User: An exposed valine on one strand of my target, a GRAM domain-containing protein from Gammaproteobacteria, lies against the lone tryptophan of a minibinder.

Target: MESQTIKSTVAAVQNGVARADGKLSLTVSDLSFVPYNTQLGLGPYSIPRGEITKVEKCLGKGGGIMPVTRDALRITLDGGKQFEFILANPEDWLALLTA

Starting binder: SNSVFASDRDLYSAQRWLLRRYRTAKRIARRYGKRHIERRFSRRLDRLARRMARAGSPARLERLALRFQAAVRAFENVLFAALQ

Predicted complex (target, then binder):
């Protein structure tokens, strides 16, 4: 059975000083990020929802240091790997990811 | 179709978020003496913002929002490189 998309929008991923814009989408089984520019080395990411151990609000940063927005989430996986996404309405995504 | 957005609600939320990103980048440029960088990008971004506000369909709004996202990313890249 094909997974249905629950939510999908434009977003950015951040890792230190690096940023990539792309599409973030959610199905019943996966959270997926596909960057528009694949040469930046940030994504694509396919995150099985069952591996997510924590979702929390975080800060989006300019230059890796300067807080510029609260519209961001940190996703923590089994083993401690983390992803940070900057996106609209992080509370809506947090609720979906922790339900 | 191959929309980036799962719903019109997701699209309208992204529109507001993209406008906030632009406003924040302008504020930072002004605070740190980088208005010359803002001036490089503002004519196109202001025009795209007005077009988004007047978009008559979700499909047109989506196309404009993606162009706006690319334009604001370009502004942010130059701005934050100058602040290092």
């Amino acid at each position: 059975m094909e997974s249905q998309t629950i939510k999908s929008t434009v977003a950015a991923v951040q890792n230190g000083v690096a940023r990539a814009d792309g599409k973030l989408s959610l199905t019943v089984s996966d959270l997926s990020f596909v960057p528009y520019n694949t040469q930046l080395g940030l994504g694509p990411y396919s995150i099985p929802r069952g591996e997510i151990t924590k979702v929390e609000k975080c800060l989006g940063k300019g230059g890796g240091i300067m807080p510029v927005t609260r519209d961001a989430l940190r996703i923590t996986l089994d083993g401690g790997k983390q992803f940070e996404f900057i996106l609209a309405n992080p509370e809506d995504w947090l609720a979906l990811l922790t339900a | 179709s191959n929309s980036v957005f799962a719903s019109d609600r997701d699209l309208y939320s992204a529109q507001r978020w993209l406008l906030r990103r632009y406003r924040t980048a302008k504020r930072i440029a002004r605070r740190y003496g980088k208005r010359h960088i803002e001036r490089r990008f503002s004519r196109r971004l202001d025009r795209l913002a007005r077009r988004m506000a007047r978009a008559g369909s979700p499909a047109r709004l989506e196309r404009l929002a993606l162009r706006f996202q690319a334009a604001v990313r370009a502004f942010e890249n130059v701005l934050f490189a100058a602040l290092q």

How do they fit together?

Advisor: That valine is target V10, and the tryptophan is binder W17, on helix 1. The binder's N-terminal loop follows the valine's strand, while helices 1 and 3 reach toward target M66 and V68. All structures and binding effects here are predictions and may be mistaken.

User: With the starting design as the baseline, what does the first trial, R21Q+L66N, do?

Advisor: It is computed to be unfavorable. On helix 1, neutral Q21 gives up arginine's salt bridge to target D21. On helix 3, N66 only grazes target V10 and Y36, as leucine does. Either the lost charge or the lost hydrophobicity could be responsible.

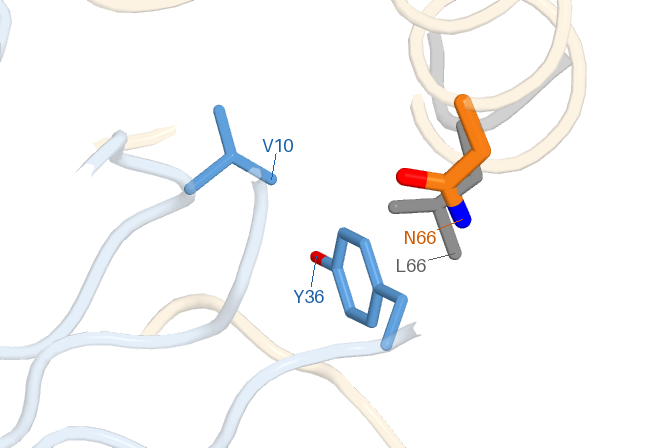
L66N is shown near target V10 and Y36, with the old side chain gray, the new one orange and target residues blue. Each close-up shows one of several predicted models, with close polar atoms joined by dashes; some don't hold up in repeat predictions, and the text doesn't count them.

User: What about W17L+F80M?

Advisor: Expect a much weaker binder. In the baseline, W17 lies against target V10, A11, D71 and I86 through A88, and F80 on helix 3 covers target G62 and V68. Without both rings, no reliable pose emerges, so the new contacts are unknown.

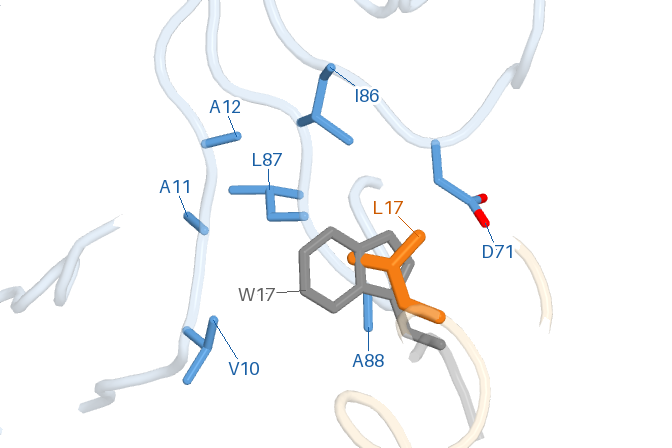
W17L is shown with target V10, D71 and I86 through A88.

User: And V4L+F5M, in the N-terminal loop?

Advisor: The pair is expected to hurt. M5 keeps phenylalanine's contacts with target T9 and V10, but L4 trades target S8, T9 and K23 for Y36. A6 also loses its backbone pairing with target S8, suggesting a poorer fit along the strand.

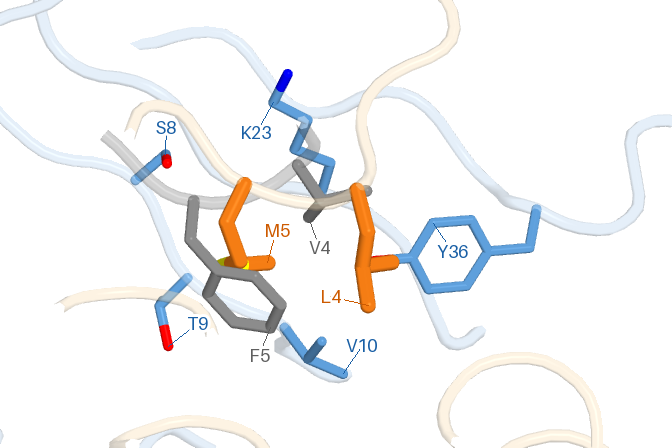
V4L+F5M is shown with target S8, T9, V10, K23 and Y36.

User: How does W17L+Y32M fare?

Advisor: It is computed to be strongly unfavorable. L17 still touches target D71, L87 and A88 but misses V10, A11 and I86, probably because it is too small to span the patch. Farther along helix 1, M32 loses tyrosine's contact with target M66, so the blame may be shared.

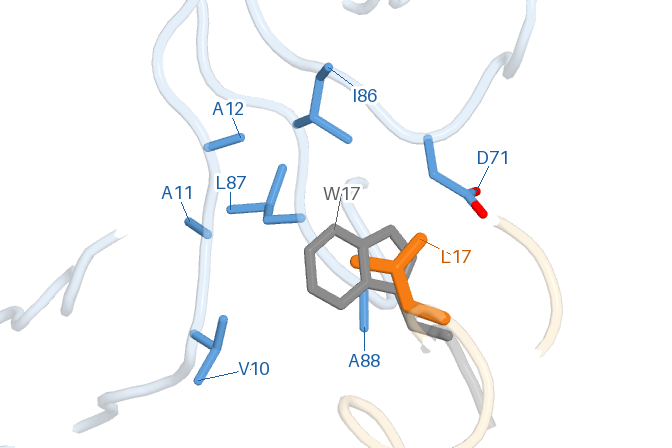
W17L is shown with target V10, A11, D71 and I86 through A88.

User: What happens with R35M?

Advisor: The prediction is essentially unchanged, and the baseline stays. Neither side chain at this helix 2 position makes steady contact with the target.

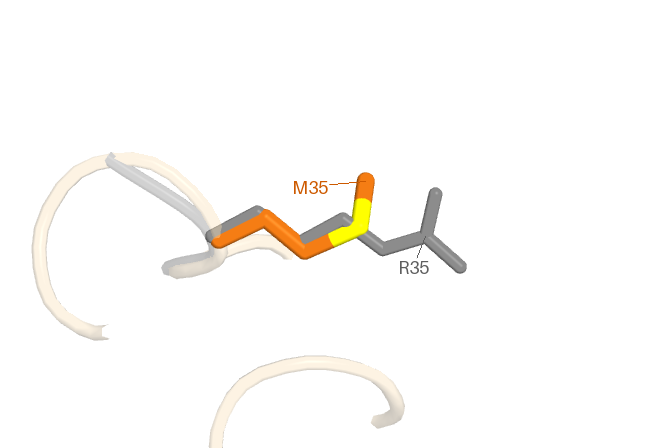
R35M is shown with no target residue close enough to draw.

User: And A14P?

Advisor: It is expected to hurt badly. A14 only brushes target T9, V10 and A88, and the proline variant has no dependable pose. Proline lacks the backbone NH that helices use for hydrogen bonding, so it plausibly distorts helix 1 near W17.

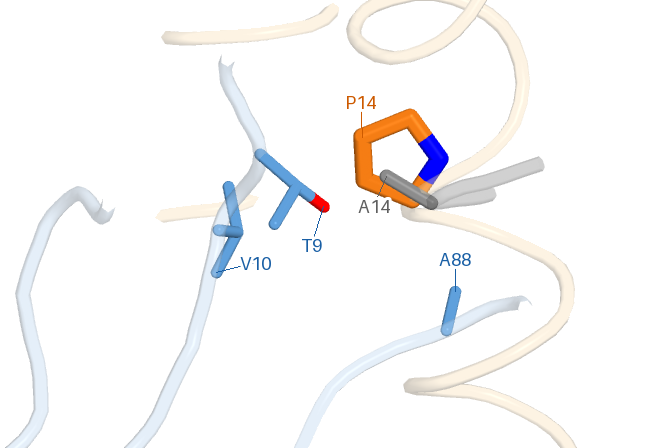
A14P is shown with target T9, V10 and A88.

User: What does W17Y+Q69A do?

Advisor: This is expected to be a far weaker binder. Y17 retains target V10 and I86 through A88, and hydrogen-bonds to the target's I86 backbone, but loses A11 and D71. On helix 3, A69 hardly reaches target V10 and D21, where glutamine packs. Both smaller side chains may leave gaps.

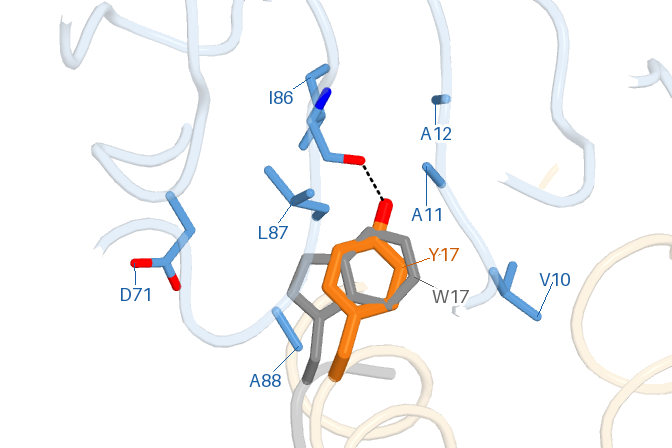
W17Y is shown with target V10, A11, D71 and I86 through A88.

User: How about L18E+L83K?

Advisor: Together they are computed to be very unfavorable. K83 on helix 3 packs more closely on target M66 than leucine does, while E18 on helix 1 still just skims target V10. However, W17 loses that valine, perhaps because a neighboring charge unsettles the hydrophobic patch.

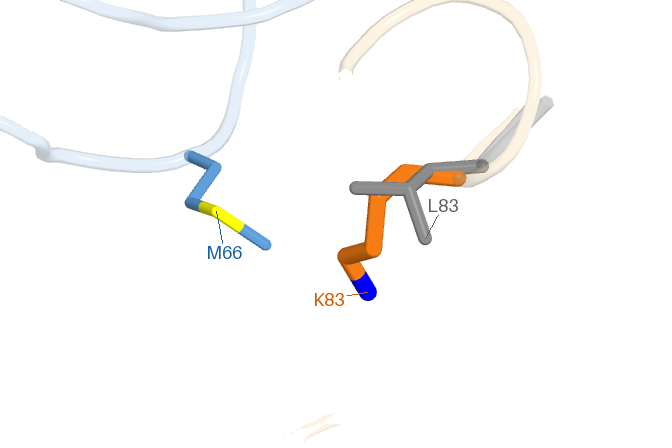
L83K is shown with target M66.

User: And A65L+F80Y, on helix 3?

Advisor: The pair is expected to help and becomes the baseline. L65 reaches target V10, which alanine does not, and Y80 preserves the ring's contacts with target G62 and V68. L83 settles onto target M66, though R21 loses its salt bridge to target D21. Extra hydrophobic packing is a plausible cause, but neither edit is isolated here.

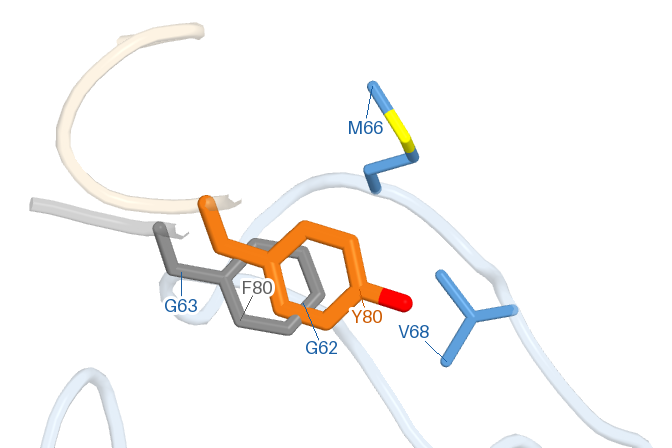
F80Y is shown with target G62, G63, M66 and V68.

User: What does V4L+Q84L do to that baseline?

Advisor: It is computed to be about neutral and is not kept. L4 holds target S8 and K23 but loses T9 and V10. At the C-terminus, L84 exchanges glutamine's hydrogen bond to the backbone of target G63 for packing on G63 and I65. Gains and losses may cancel.

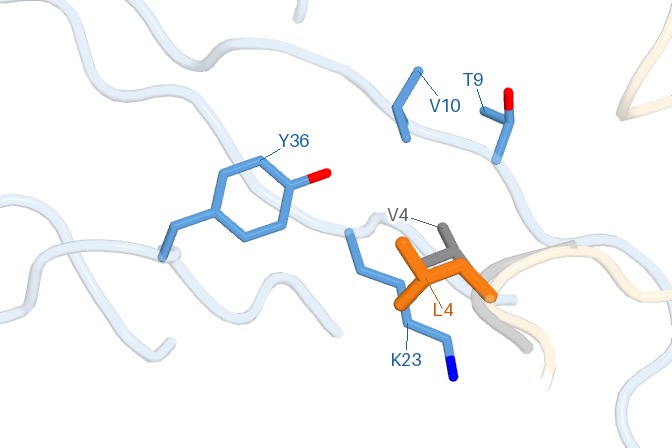
V4L is shown with target T9, V10, K23 and Y36.

User: What about L18K+L65M?

Advisor: A much weaker binder is expected. K18 packs on target V10, but M65 loses leucine's contact there, and W17 leaves the valine too. As with E18, a charge beside this patch may be disruptive, though neither charge is tested alone.

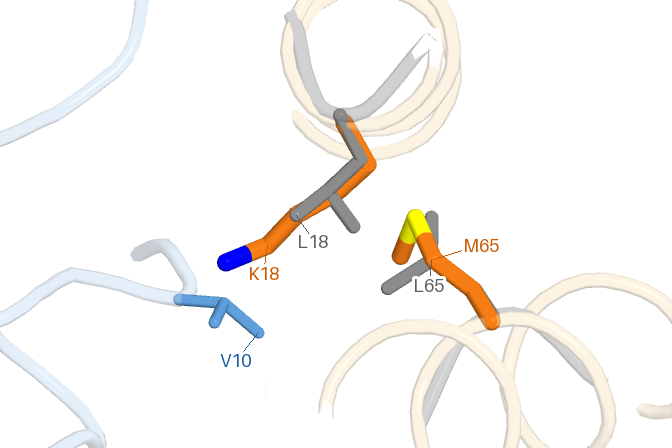
L18K+L65M is shown with target V10.

User: And L65N by itself?

Advisor: That edit is expected to hurt. Smaller, polar asparagine makes no lasting target contact, whereas leucine rests on target V10. This supports the idea that leucine's hydrophobic fit contributes, since alanine and methionine also miss the valine.

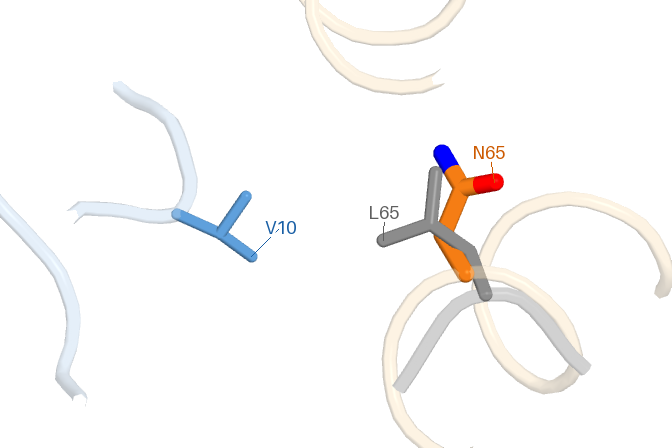
L65N is shown with target V10.

User: How does D10N+Q84A come out?

Advisor: It is computed to be highly unfavorable. On helix 1, N10 replaces the salt bridge to target K7 with hydrogen bonds to K7 and the S8 backbone. A84 loses the bond to target G63 without the packing that leucine offers there. L65 and Q69 also leave target V10, so several losses may add up.

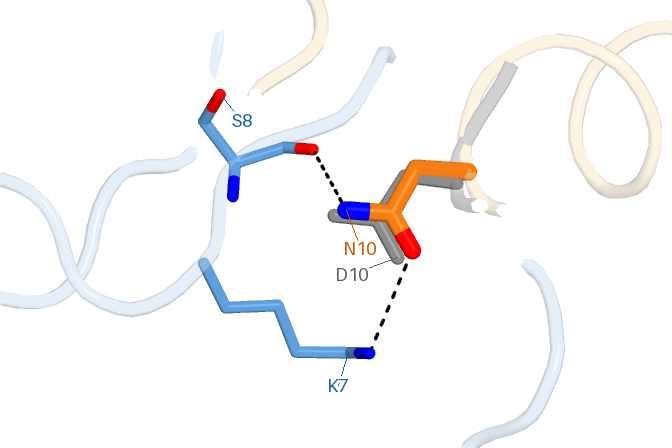
D10N is shown with target K7 and S8.

User: What about F5H+L83A?

Advisor: These edits are expected to hurt greatly. More polar H5 loses target T9 and V10, which both phenylalanine and methionine reach, and A83 touches target I65 instead of M66. The whole pose shifts and V4 comes off the strand, suggesting lost anchoring at one or both ends.

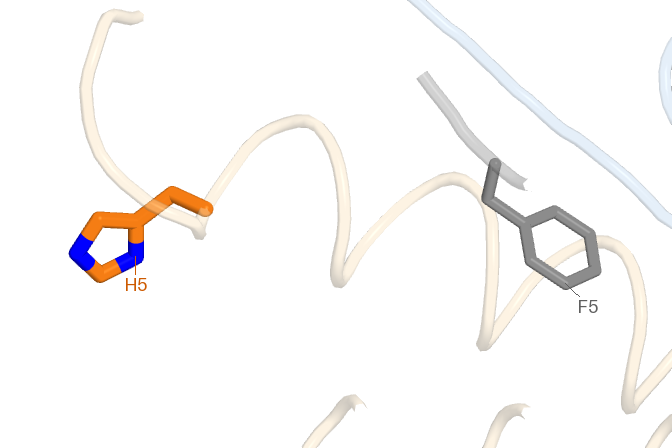
F5H is shown with the old binder laid onto the new pose and no target residue close enough to draw.

User: And I28R+Y80R?

Advisor: The result is expected to be a far weaker binder. On helix 1, R28 leaves target M66 and V68 for I65. R80 abandons target G62 and V68 and only grazes G63. Charged arginines seem poorly suited to this nonpolar surface.

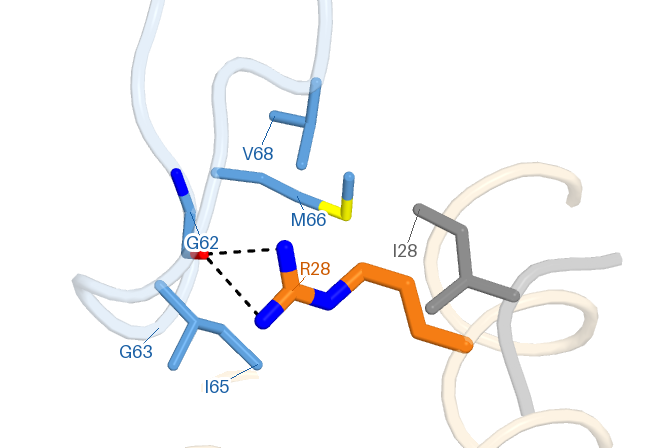
I28R is shown with target G62, G63, I65, M66 and V68.

User: What does R73S do?

Advisor: It is computed to be favorable and becomes the baseline. On helix 3, R73 forms a salt bridge with target D21 but crowds the likewise positive target R19. S73 hydrogen-bonds to target D21 instead, E76 gains a salt bridge to target R19, and Q69 bonds to the target's A11 backbone. Relieving repulsion may explain the gain, although R21 now sits near target R19.

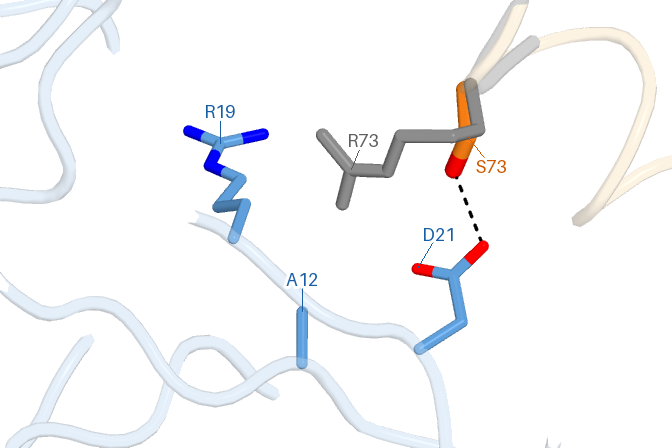
R73S is shown with target A12, R19 and D21.

User: Which design is best overall?

Advisor: The one carrying A65L+F80Y+R73S, expected to be a stronger binder than the start, with a confidently modelled interface.

Final binder: SNSVFASDRDLYSAQRWLLRRYRTAKRIARRYGKRHIERRFSRRLDRLARRMARAGSPARLERLLLRFQAAVSAFENVLYAALQ

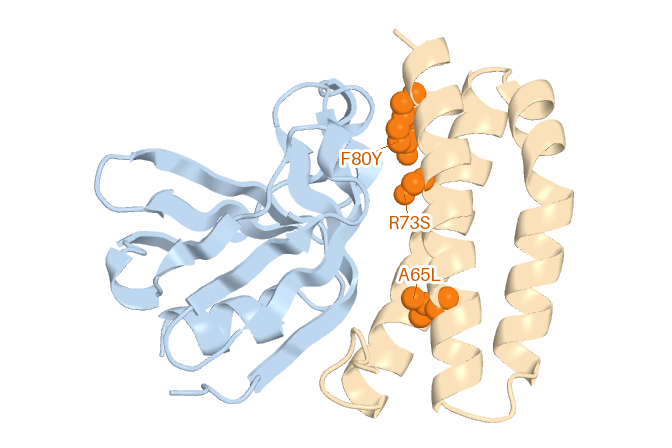
The final complex shows the target in pale blue, the binder in pale orange and the changed side chains as orange spheres.

User: So what does this target want from a binder?

Advisor: The predictions favor hydrophobic cover around target V10, from the broad ring of W17, leucine at binder position 65 and F5, with V4 and A6 following the target strand. Near target G62, M66 and V68, they favor nonpolar I28 and an aromatic ring at binder position 80.

Among polar contacts, they favor small, neutral S73 beside target R19 and D21, leaving E76 to pair with that arginine. The best design also keeps binder D10 against target K7, and Q69 against target V10 and A11.

They disfavor proline at binder position 14, smaller side chains at 17 and charges at 18, 28 or 80. Apart from the proline, those warnings come from paired edits, so each position's share remains uncertain.